# A nanobody against a DUF3813 domain-containing protein

The target was a DUF3813 domain-containing protein from Bacillaceae.

Target sequence: MPYTNYTKEAVQAVQRAQKWVELAQSNPAGYSESQNHLVFAQEQVANAQQAIANASEEEKKELRQAADLLRLLKQTQQSISNS

Starting nanobody, numbered sequentially along the chain: QVQLQESGGGLVQAGGSLTLSCAVSGLTSRNYTVGWFRQAPGKEREFVAAIATLVGTTYYTDSVKGRFTISRDNAKNTVFLQMNSLKPEDTAVYYCAASSSLFAAVSRRASDYKYWGQGTQVTVSS

Computed backbone of the complex, before any changes:
């Protein structure tokens, strides 16, 4: 199989979800799309967490930050839907 | 024009308390990050605390957990840093900073904050 950097893929997926969550604050169409991106980002973070044991310390830090950001984005999206 | 203005610094005895304020103006989104950083003489600026202002989620560096509390007043776009049980090691210039990115709260890096106040001196005497 071609090389797959699970941490990089997770970071990118969370960054895409961030853009859609930020858009959803002012655009209802962004809310539905942010849900899709959050689901995908969660899957990518889970994949990266399964692969993290042999990763560098920098990759472990990046993944930890991505997981923390994902949690904050989920909280933010829920706050938008409840307002 | 985004502007941040700190207030509330001063001299306080060890074990004492002090509250810093950061007035934020010019940001059009209500969902932004405010962070507090501090810089002691001869040291690099270091992360202290951050708040994601819409949802209220907070982050702290380990050395201040349990002693400092970051909070917000949504009506006035003001963020506070309540500092209790102050130690001489807390002596520094404290800066508030803001970012439109939620990542700044998680990264804890000064380079991820675009807007900065002028700083306010906190001095903790023995």
């Amino acid at each position: 199989m071609p090389y797959t950097n699970y941490t990089k893929e997770a970071v990118q997926a969370v960054q895409r979800a961030q853009k859609w969550v930020e858009l959803a604050q002012s655009n209802p169409a962004g809310y539905s799309e942010s849900q899709n991106h959050l689901v995908f980002a969660q899957e990518q973070v889970a994949n990266a967490q399964q692969a993290i044991a042999n990763a560098s310390e920098e990759e472990k830090k990046e993944l930890r930050q991505a997981a923390d950001l994902l949690r904050l984005l989920k909280q933010t999206q829920q706050s938008i839907s409840n307002s | 024009q985004v502007q941040l203005q700190e207030s509330g610094g001063g001299l306080v005895q060890a074990g004492g308390s002090l509250t810093l304020s950061c007035a934020v103006s010019g940001l059009t989104s209500r969902n932004y990050t405010v962070g507090w950083f501090r810089q002691a003489p001869g040291k690099e600026r270091e992360f202290v605390a951050a708040i994601a202002t819409l949802v209220g989620t907070t982050y702290y560096t380990d050395s201040v957990k349990g002693r400092f509390t970051i909070s917000r007043d949504n009506a006035k776009n003001t963020v506070f840093l309540q500092m209790n049980s102050l130690k001489p090691e807390d002596t520094a210039v404290y800066y508030c900073a803001a970012s439109s990115s939620l990542f700044a709260a998680v990264s804890r890096r000064a380079s991820d904050y675009k807007y900065w106040g002028q700083g306010t001196q906190v001095t903790v005497s023995s």

All structures and effects on binding described here came from computation, and none was measured.

## CDR3 and target Leu69

Design 1 introduced F103L/S107T into the starting nanobody and was predicted to leave binding about the same. Binder Phe103 had rested against target Leu69, whereas the smaller leucine only grazed Leu69 and Gln18. At binder position 107, serine and threonine both brushed target Gln65. The fuller aromatic contact therefore seemed dispensable in this setting. The starting sequence remained the incumbent, the best design so far.

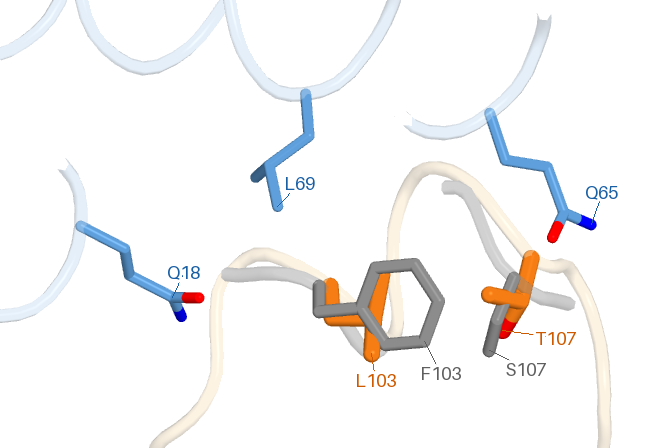
F103L/S107T near target Gln18, Gln65 and Leu69, with old side chains in gray, new ones in orange and target residues in blue. In every panel, a dashed line is a polar contact in that particular model; the text goes by what most predictions agree on, which may be fewer bonds.

## CDR1, CDR2 and the surface around target Gln25

In design 2, S29F/L54F was predicted to improve binding greatly. Binder Leu54 had only skimmed target Gln25 and Ser79, but phenylalanine lay against both and against Ile80, as suits a broad hydrophobic ring. Binder position 29 lost its faint contact with target Gln25. Elsewhere, binder Leu102 traded its contact with target Thr76 for packing and a backbone hydrogen bond with Glu22. Neither mutation could be credited alone, and both entered the new incumbent.

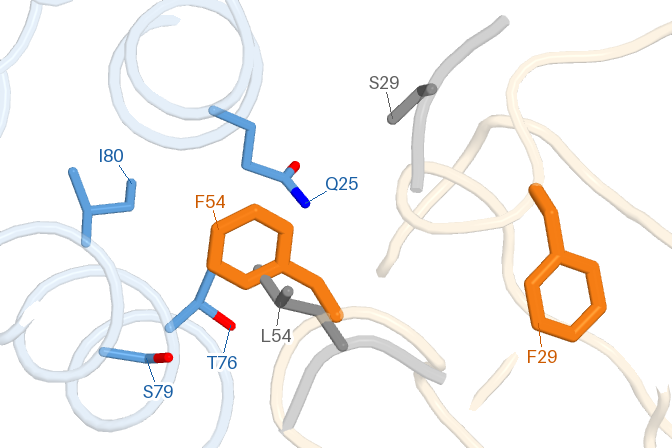
L54F/S29F beside target Gln25, Thr76, Ser79 and Ile80.

Design 3, T33V/F54L, made little difference to predicted binding. The restored leucine reached target Gln25, Thr76, Ser79 and Ile80 only lightly, and binder position 33 had no lasting contact with either side chain. This cautioned against attributing the previous gain wholly to Phe54, although Val33 might have offset a loss. The incumbent stayed.

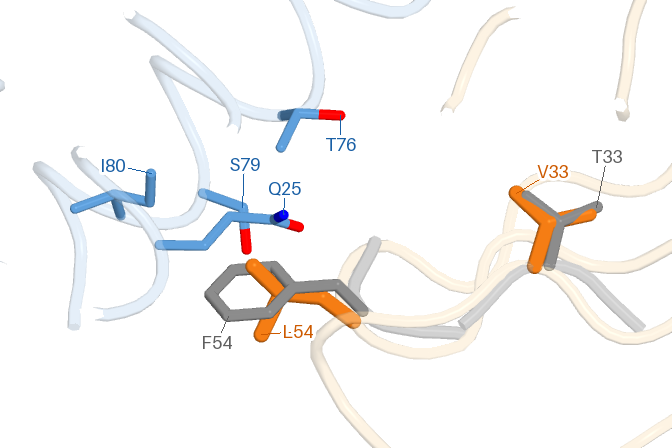
F54L/T33V with target Gln25, Thr76, Ser79 and Ile80.

## CDR2 and CDR3 along the target helix from Gln65 to Ile80

With T57D/F103Y, design 4 was predicted to impair binding severely. In the incumbent, binder Thr57 lay against target Leu72 and hydrogen-bonded to Gln75, while binder Phe103 covered target Gln65 and Leu69. The variant could not be placed reliably, so its contacts were unknown. A charge beside one leucine or a hydroxyl beside the other could have been costly, since polar groups give up water when buried.

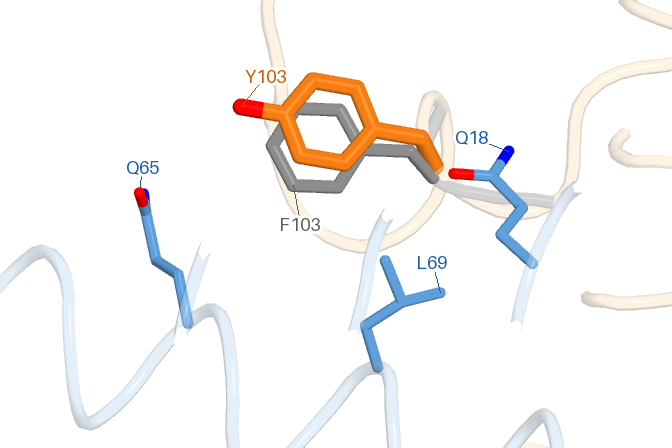
F103Y among target Gln18, Gln65 and Leu69.

A large predicted loss of binding followed F54L/S100A in design 5. Leu54 kept just a slight contact with target Ser79, and Ala100 lost the serine's light touch on target Glu22. Binder Val55, Thr57 and Leu102 also came away from target Thr76, Leu72 and Glu22, respectively. Because F54L had been tolerated in design 3, suspicion fell on the missing Ser100 hydroxyl or on the combination.

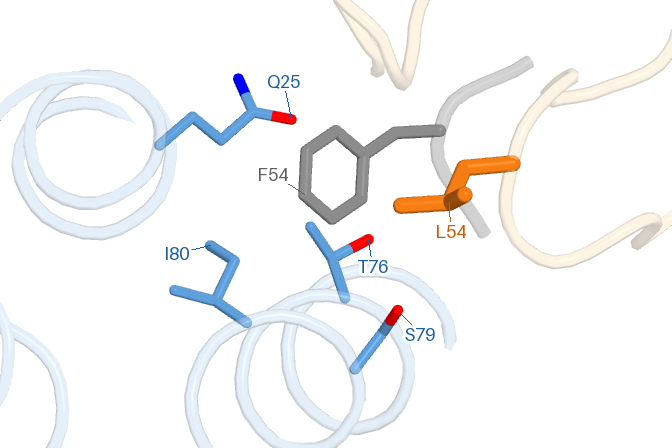
F54L facing target Gln25, Thr76, Ser79 and Ile80.

Design 6 carried A52H/S107T and was predicted to impair binding heavily. Binder Ala52 had sat against target Leu72, with binder Ser107 just reaching target Gln65, and the variant gave no dependable arrangement of the complex. S107T had been tolerated in design 1, making histidine the likelier cause. Its ring probably could not fit where a methyl group had met the target.

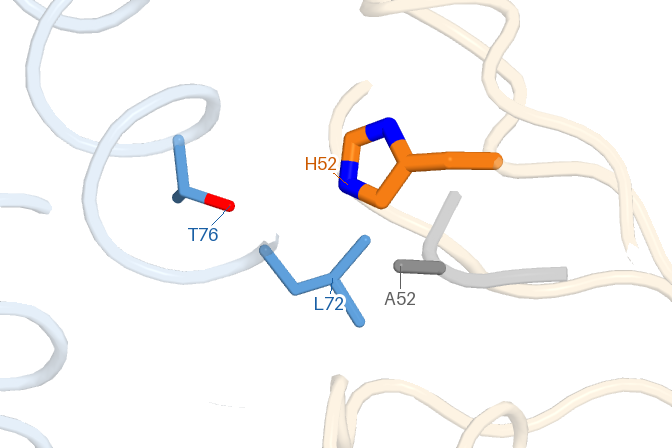
A52H next to target Leu72 and Thr76.

For design 7, N31D/V106A was predicted to weaken binding sharply. Binder Val106 had nestled against target Asp68 and Leu69, and binder Asn31 had grazed target Gln25 and Ser26. The variant's position on the target was uncertain. Alanine would cover less of Leu69, but the new charge at position 31 could equally have been responsible.

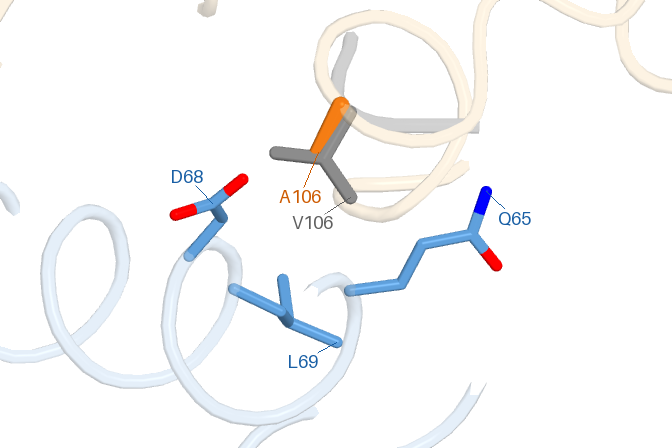
V106A, laid onto the incumbent's pose, near target Gln65, Asp68 and Leu69.

## CDR2 from target Leu72 to Ile80

The mutations F54S/T57N in design 8 were predicted to impair binding substantially. Asn57 preserved both the packing against target Leu72 and the hydrogen bond to Gln75. Ser54, however, merely brushed target Gln25 and Thr76, abandoning Ser79 and Ile80, and binder Val55 lost its contact with target Gln75. The contacts suggested that serine was too small for this surface, without clearing asparagine. Like designs 4 to 7, this one was discarded.

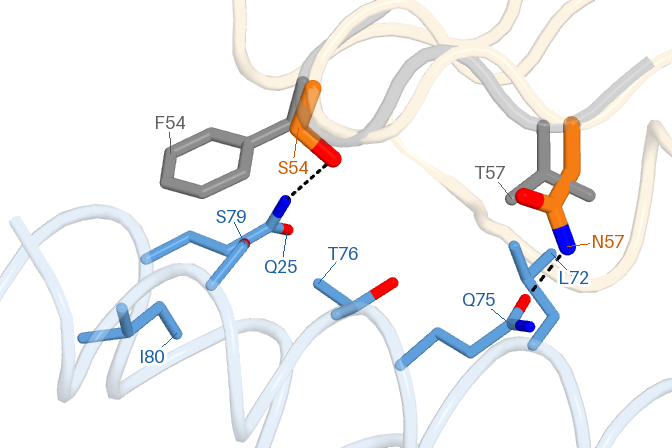
F54S/T57N with target Gln25, Leu72, Gln75, Thr76, Ser79 and Ile80.

Design 9 combined F54Y/R109S and was predicted to improve binding. Tyrosine lay against target Gln25, Ser79 and Ile80 just as phenylalanine had, and binder position 109 made no persistent contact before or after. A ring with a hydroxyl might suit this partly polar patch, but the unchanged contacts did not explain the gain. Both mutations were carried into the new incumbent.

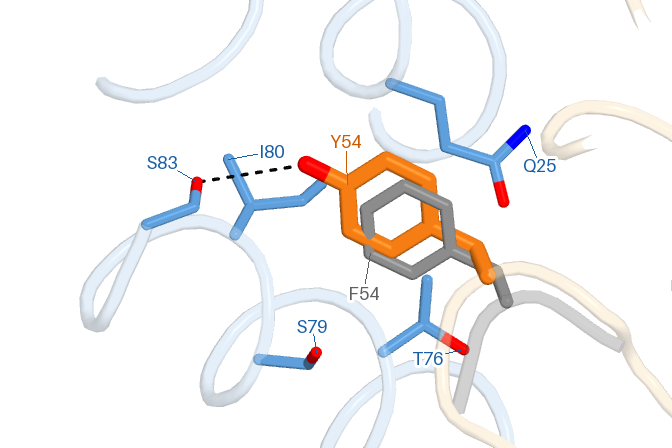
F54Y beside target Gln25, Thr76, Ser79, Ile80 and Ser83.

T53V/D112T, in design 10, was also predicted to improve binding. Neither position, in CDR2 and CDR3 respectively, held a stable contact with the target before or after mutation. Binder Arg30 nevertheless gained a hydrogen bond to the backbone of target Gln25, which suggested an indirect effect on how the loops sat. This design became the incumbent, with both mutations retained.

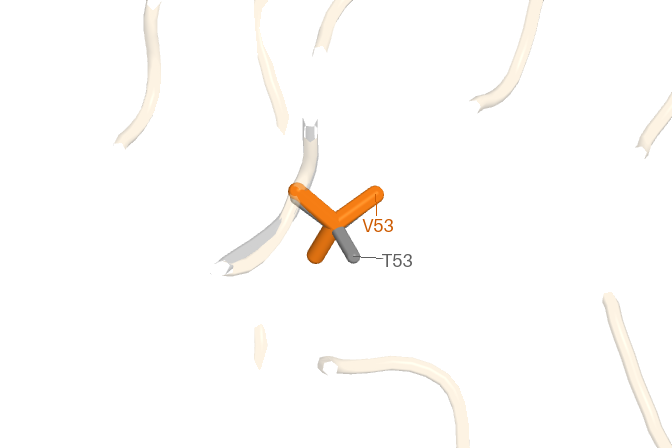
T53V, with no target residue close enough to be drawn.

## Binder contacts around target Leu69 and Leu72

Design 11, Y59N/L102K, was predicted to impair binding greatly. Binder Leu102 had fitted against target Glu22, Leu72 and Leu73, with its backbone hydrogen-bonded to Glu22, while binder Tyr59 lightly touched target Leu72. No trustworthy placement emerged for the variant. Lysine might seem a partner for Glu22, but it would also bring a charge up to two leucines, a plausible penalty alongside the loss of the tyrosine ring.

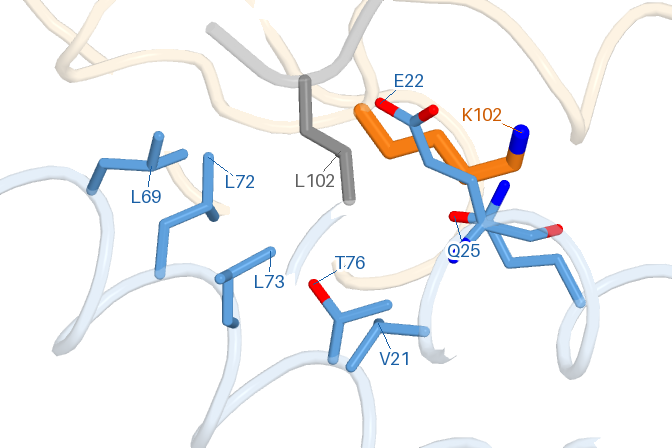
L102K, laid onto the incumbent's pose, among target Val21, Glu22, Gln25, Leu69, Leu72, Leu73 and Thr76.

In design 12, N31D/F103M brought a steep fall in predicted binding. The incumbent's Asn31 had skimmed target Gln25 and Ser26, and its Phe103 had rested on target Gln65 and Leu69, but the new contacts could not be established. Flexible methionine might have filled the ring's place poorly. However, leucine had been tolerated there and N31D had also appeared in design 7, so aspartate was a serious suspect.

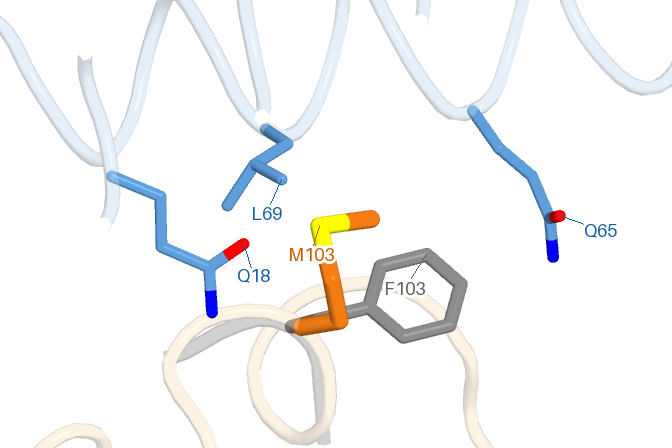
F103M, laid onto the incumbent's pose, near target Gln18, Gln65 and Leu69.

Y59K/L102N gave design 13, which was predicted to impair binding severely. Again the mutations removed the tyrosine bordering target Leu72 and the leucine against target Glu22, Leu72 and Leu73, and again the complex was uncertain. Asparagine is neutral, so a need for nonpolar surface at position 102 would fit this result and design 11 better than charge alone. Both designs also replaced Tyr59, leaving the cause unresolved.

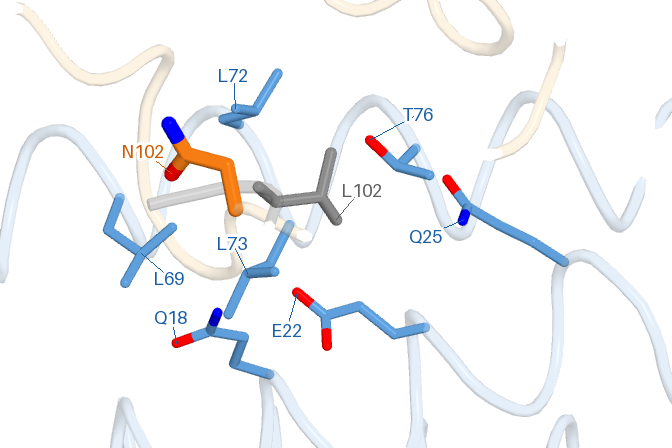
L102N, laid onto the incumbent's pose, with target Gln18, Glu22, Gln25, Leu69, Leu72, Leu73 and Thr76.

Design 14 made the mutations T57R/Y59K, and predicted binding was far weaker. Binder Thr57 had supplied packing against target Leu72 and a hydrogen bond to Gln75, with binder Tyr59 at the edge of the same leucine. The variant could not be positioned with any certainty. Two long, positive side chains probably suited this hydrophobic spot poorly and might have been repelled by nearby target Arg71.

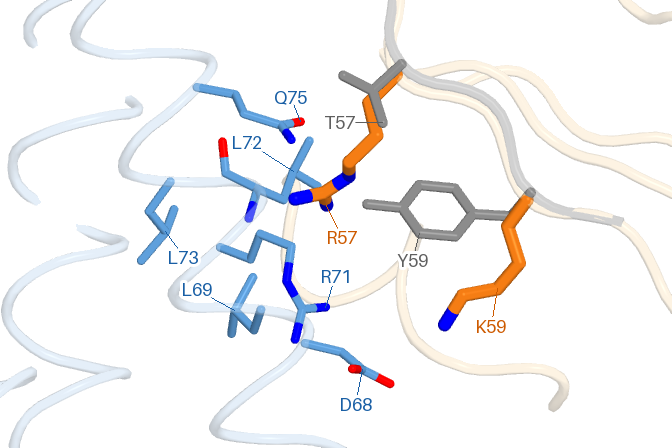
T57R/Y59K, laid onto the incumbent's pose, along target Asp68, Leu69, Arg71, Leu72, Leu73 and Gln75.

## The target helix from Gln18 to Ser26

With R30W/N31H, design 15 was predicted to impair binding by a wide margin. Tryptophan lost the arginine's hydrogen bond to the backbone of target Gln25 and only grazed that residue. His31 formed its own bond to that backbone and lay more fully against target Gln25 and Ser26 than asparagine had. The contacts thus did not account for the loss, and replacing a hydrogen bond was evidently no guarantee of a comparable result.

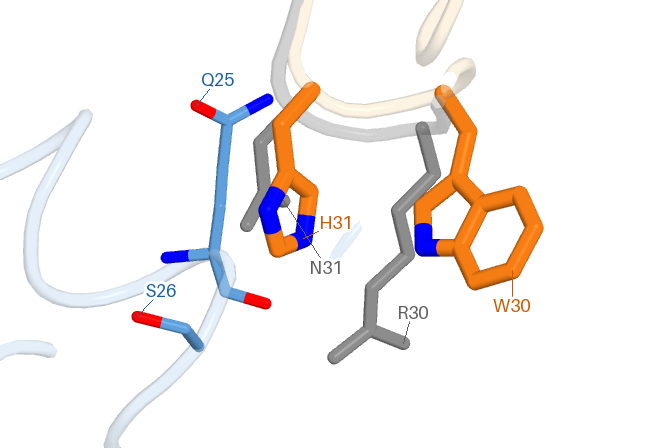
N31H/R30W beside target Gln25 and Ser26.

S101N/S107N in design 16 was predicted to reduce binding greatly. Asn101 kept the serine's hydrogen bond to target Gln18, and Asn107 brushed target Gln65 as serine had. The larger amides might have strained CDR3, but the contacts offered no explanation. None of designs 11 to 16 displaced the incumbent.

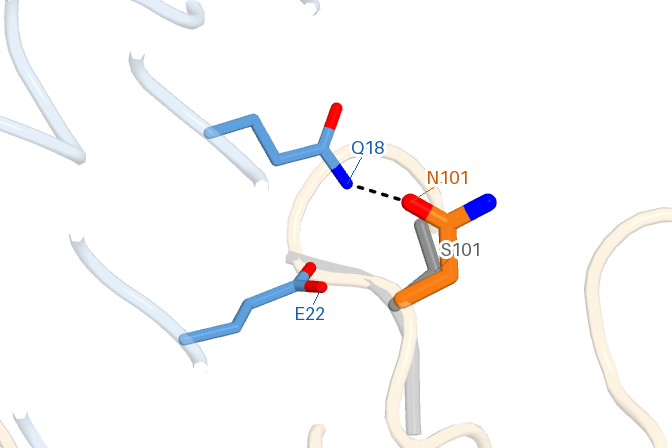
S101N near target Gln18 and Glu22.

## The whole interface

The best design overall was design 10, which differed from the start by S29F/T53V/L54Y/R109S/D112T. Its interface was modelled with confidence, and it was predicted to bind far better than the starting nanobody.

Final sequence: QVQLQESGGGLVQAGGSLTLSCAVSGLTFRNYTVGWFRQAPGKEREFVAAIAVYVGTTYYTDSVKGRFTISRDNAKNTVFLQMNSLKPEDTAVYYCAASSSLFAAVSRSASTYKYWGQGTQVTVSS

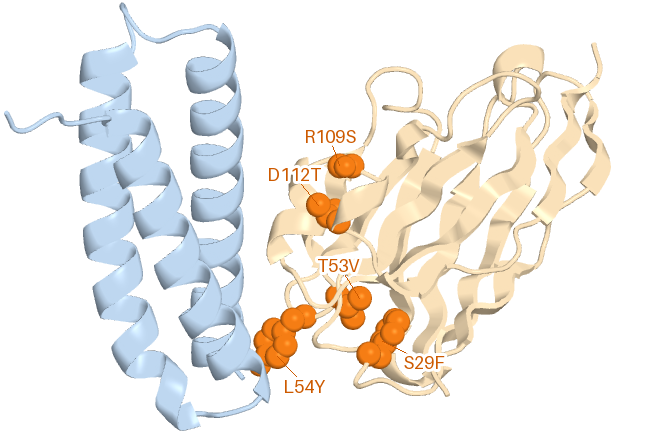
The final complex, with the target in pale blue, the binder in pale orange and side chains that differ from the start as orange spheres.

The predictions favored nonpolar cover for target Leu69, Leu72 and Leu73. Binder Leu102 met the latter two while its backbone bonded to target Glu22, and binder Phe103 and Val106 covered target Leu69. Leucine was tolerated at position 103 in the starting background. Against target Leu72, the favored side chains were a small one at binder position 52 and a compact, uncharged one at 57, where threonine also bonded to target Gln75.

Toward target Gln25, Ser79 and Ile80, the predictions favored a large side chain at binder position 54, with tyrosine in the best design and leucine tolerated only in one pairing. Binder Val55 added contact with target Gln75, Thr76 and Ser79. Hydrogen bonds from binder Arg30 to the backbone of target Gln25, and from binder Ser101 to target Gln18, completed the interface.

The predictions disfavored bulk at binder position 52, charge at 31 or 57, polar replacements for Leu102, loss of Tyr59, shrinking positions 54 or 106, and changing Arg30, Ser100 or Ser101. Each warning came from paired mutations, so it applied most firmly to the combinations tried. The favored design kept the central contacts intact, and four of its five mutations lay at positions with no lasting target contact.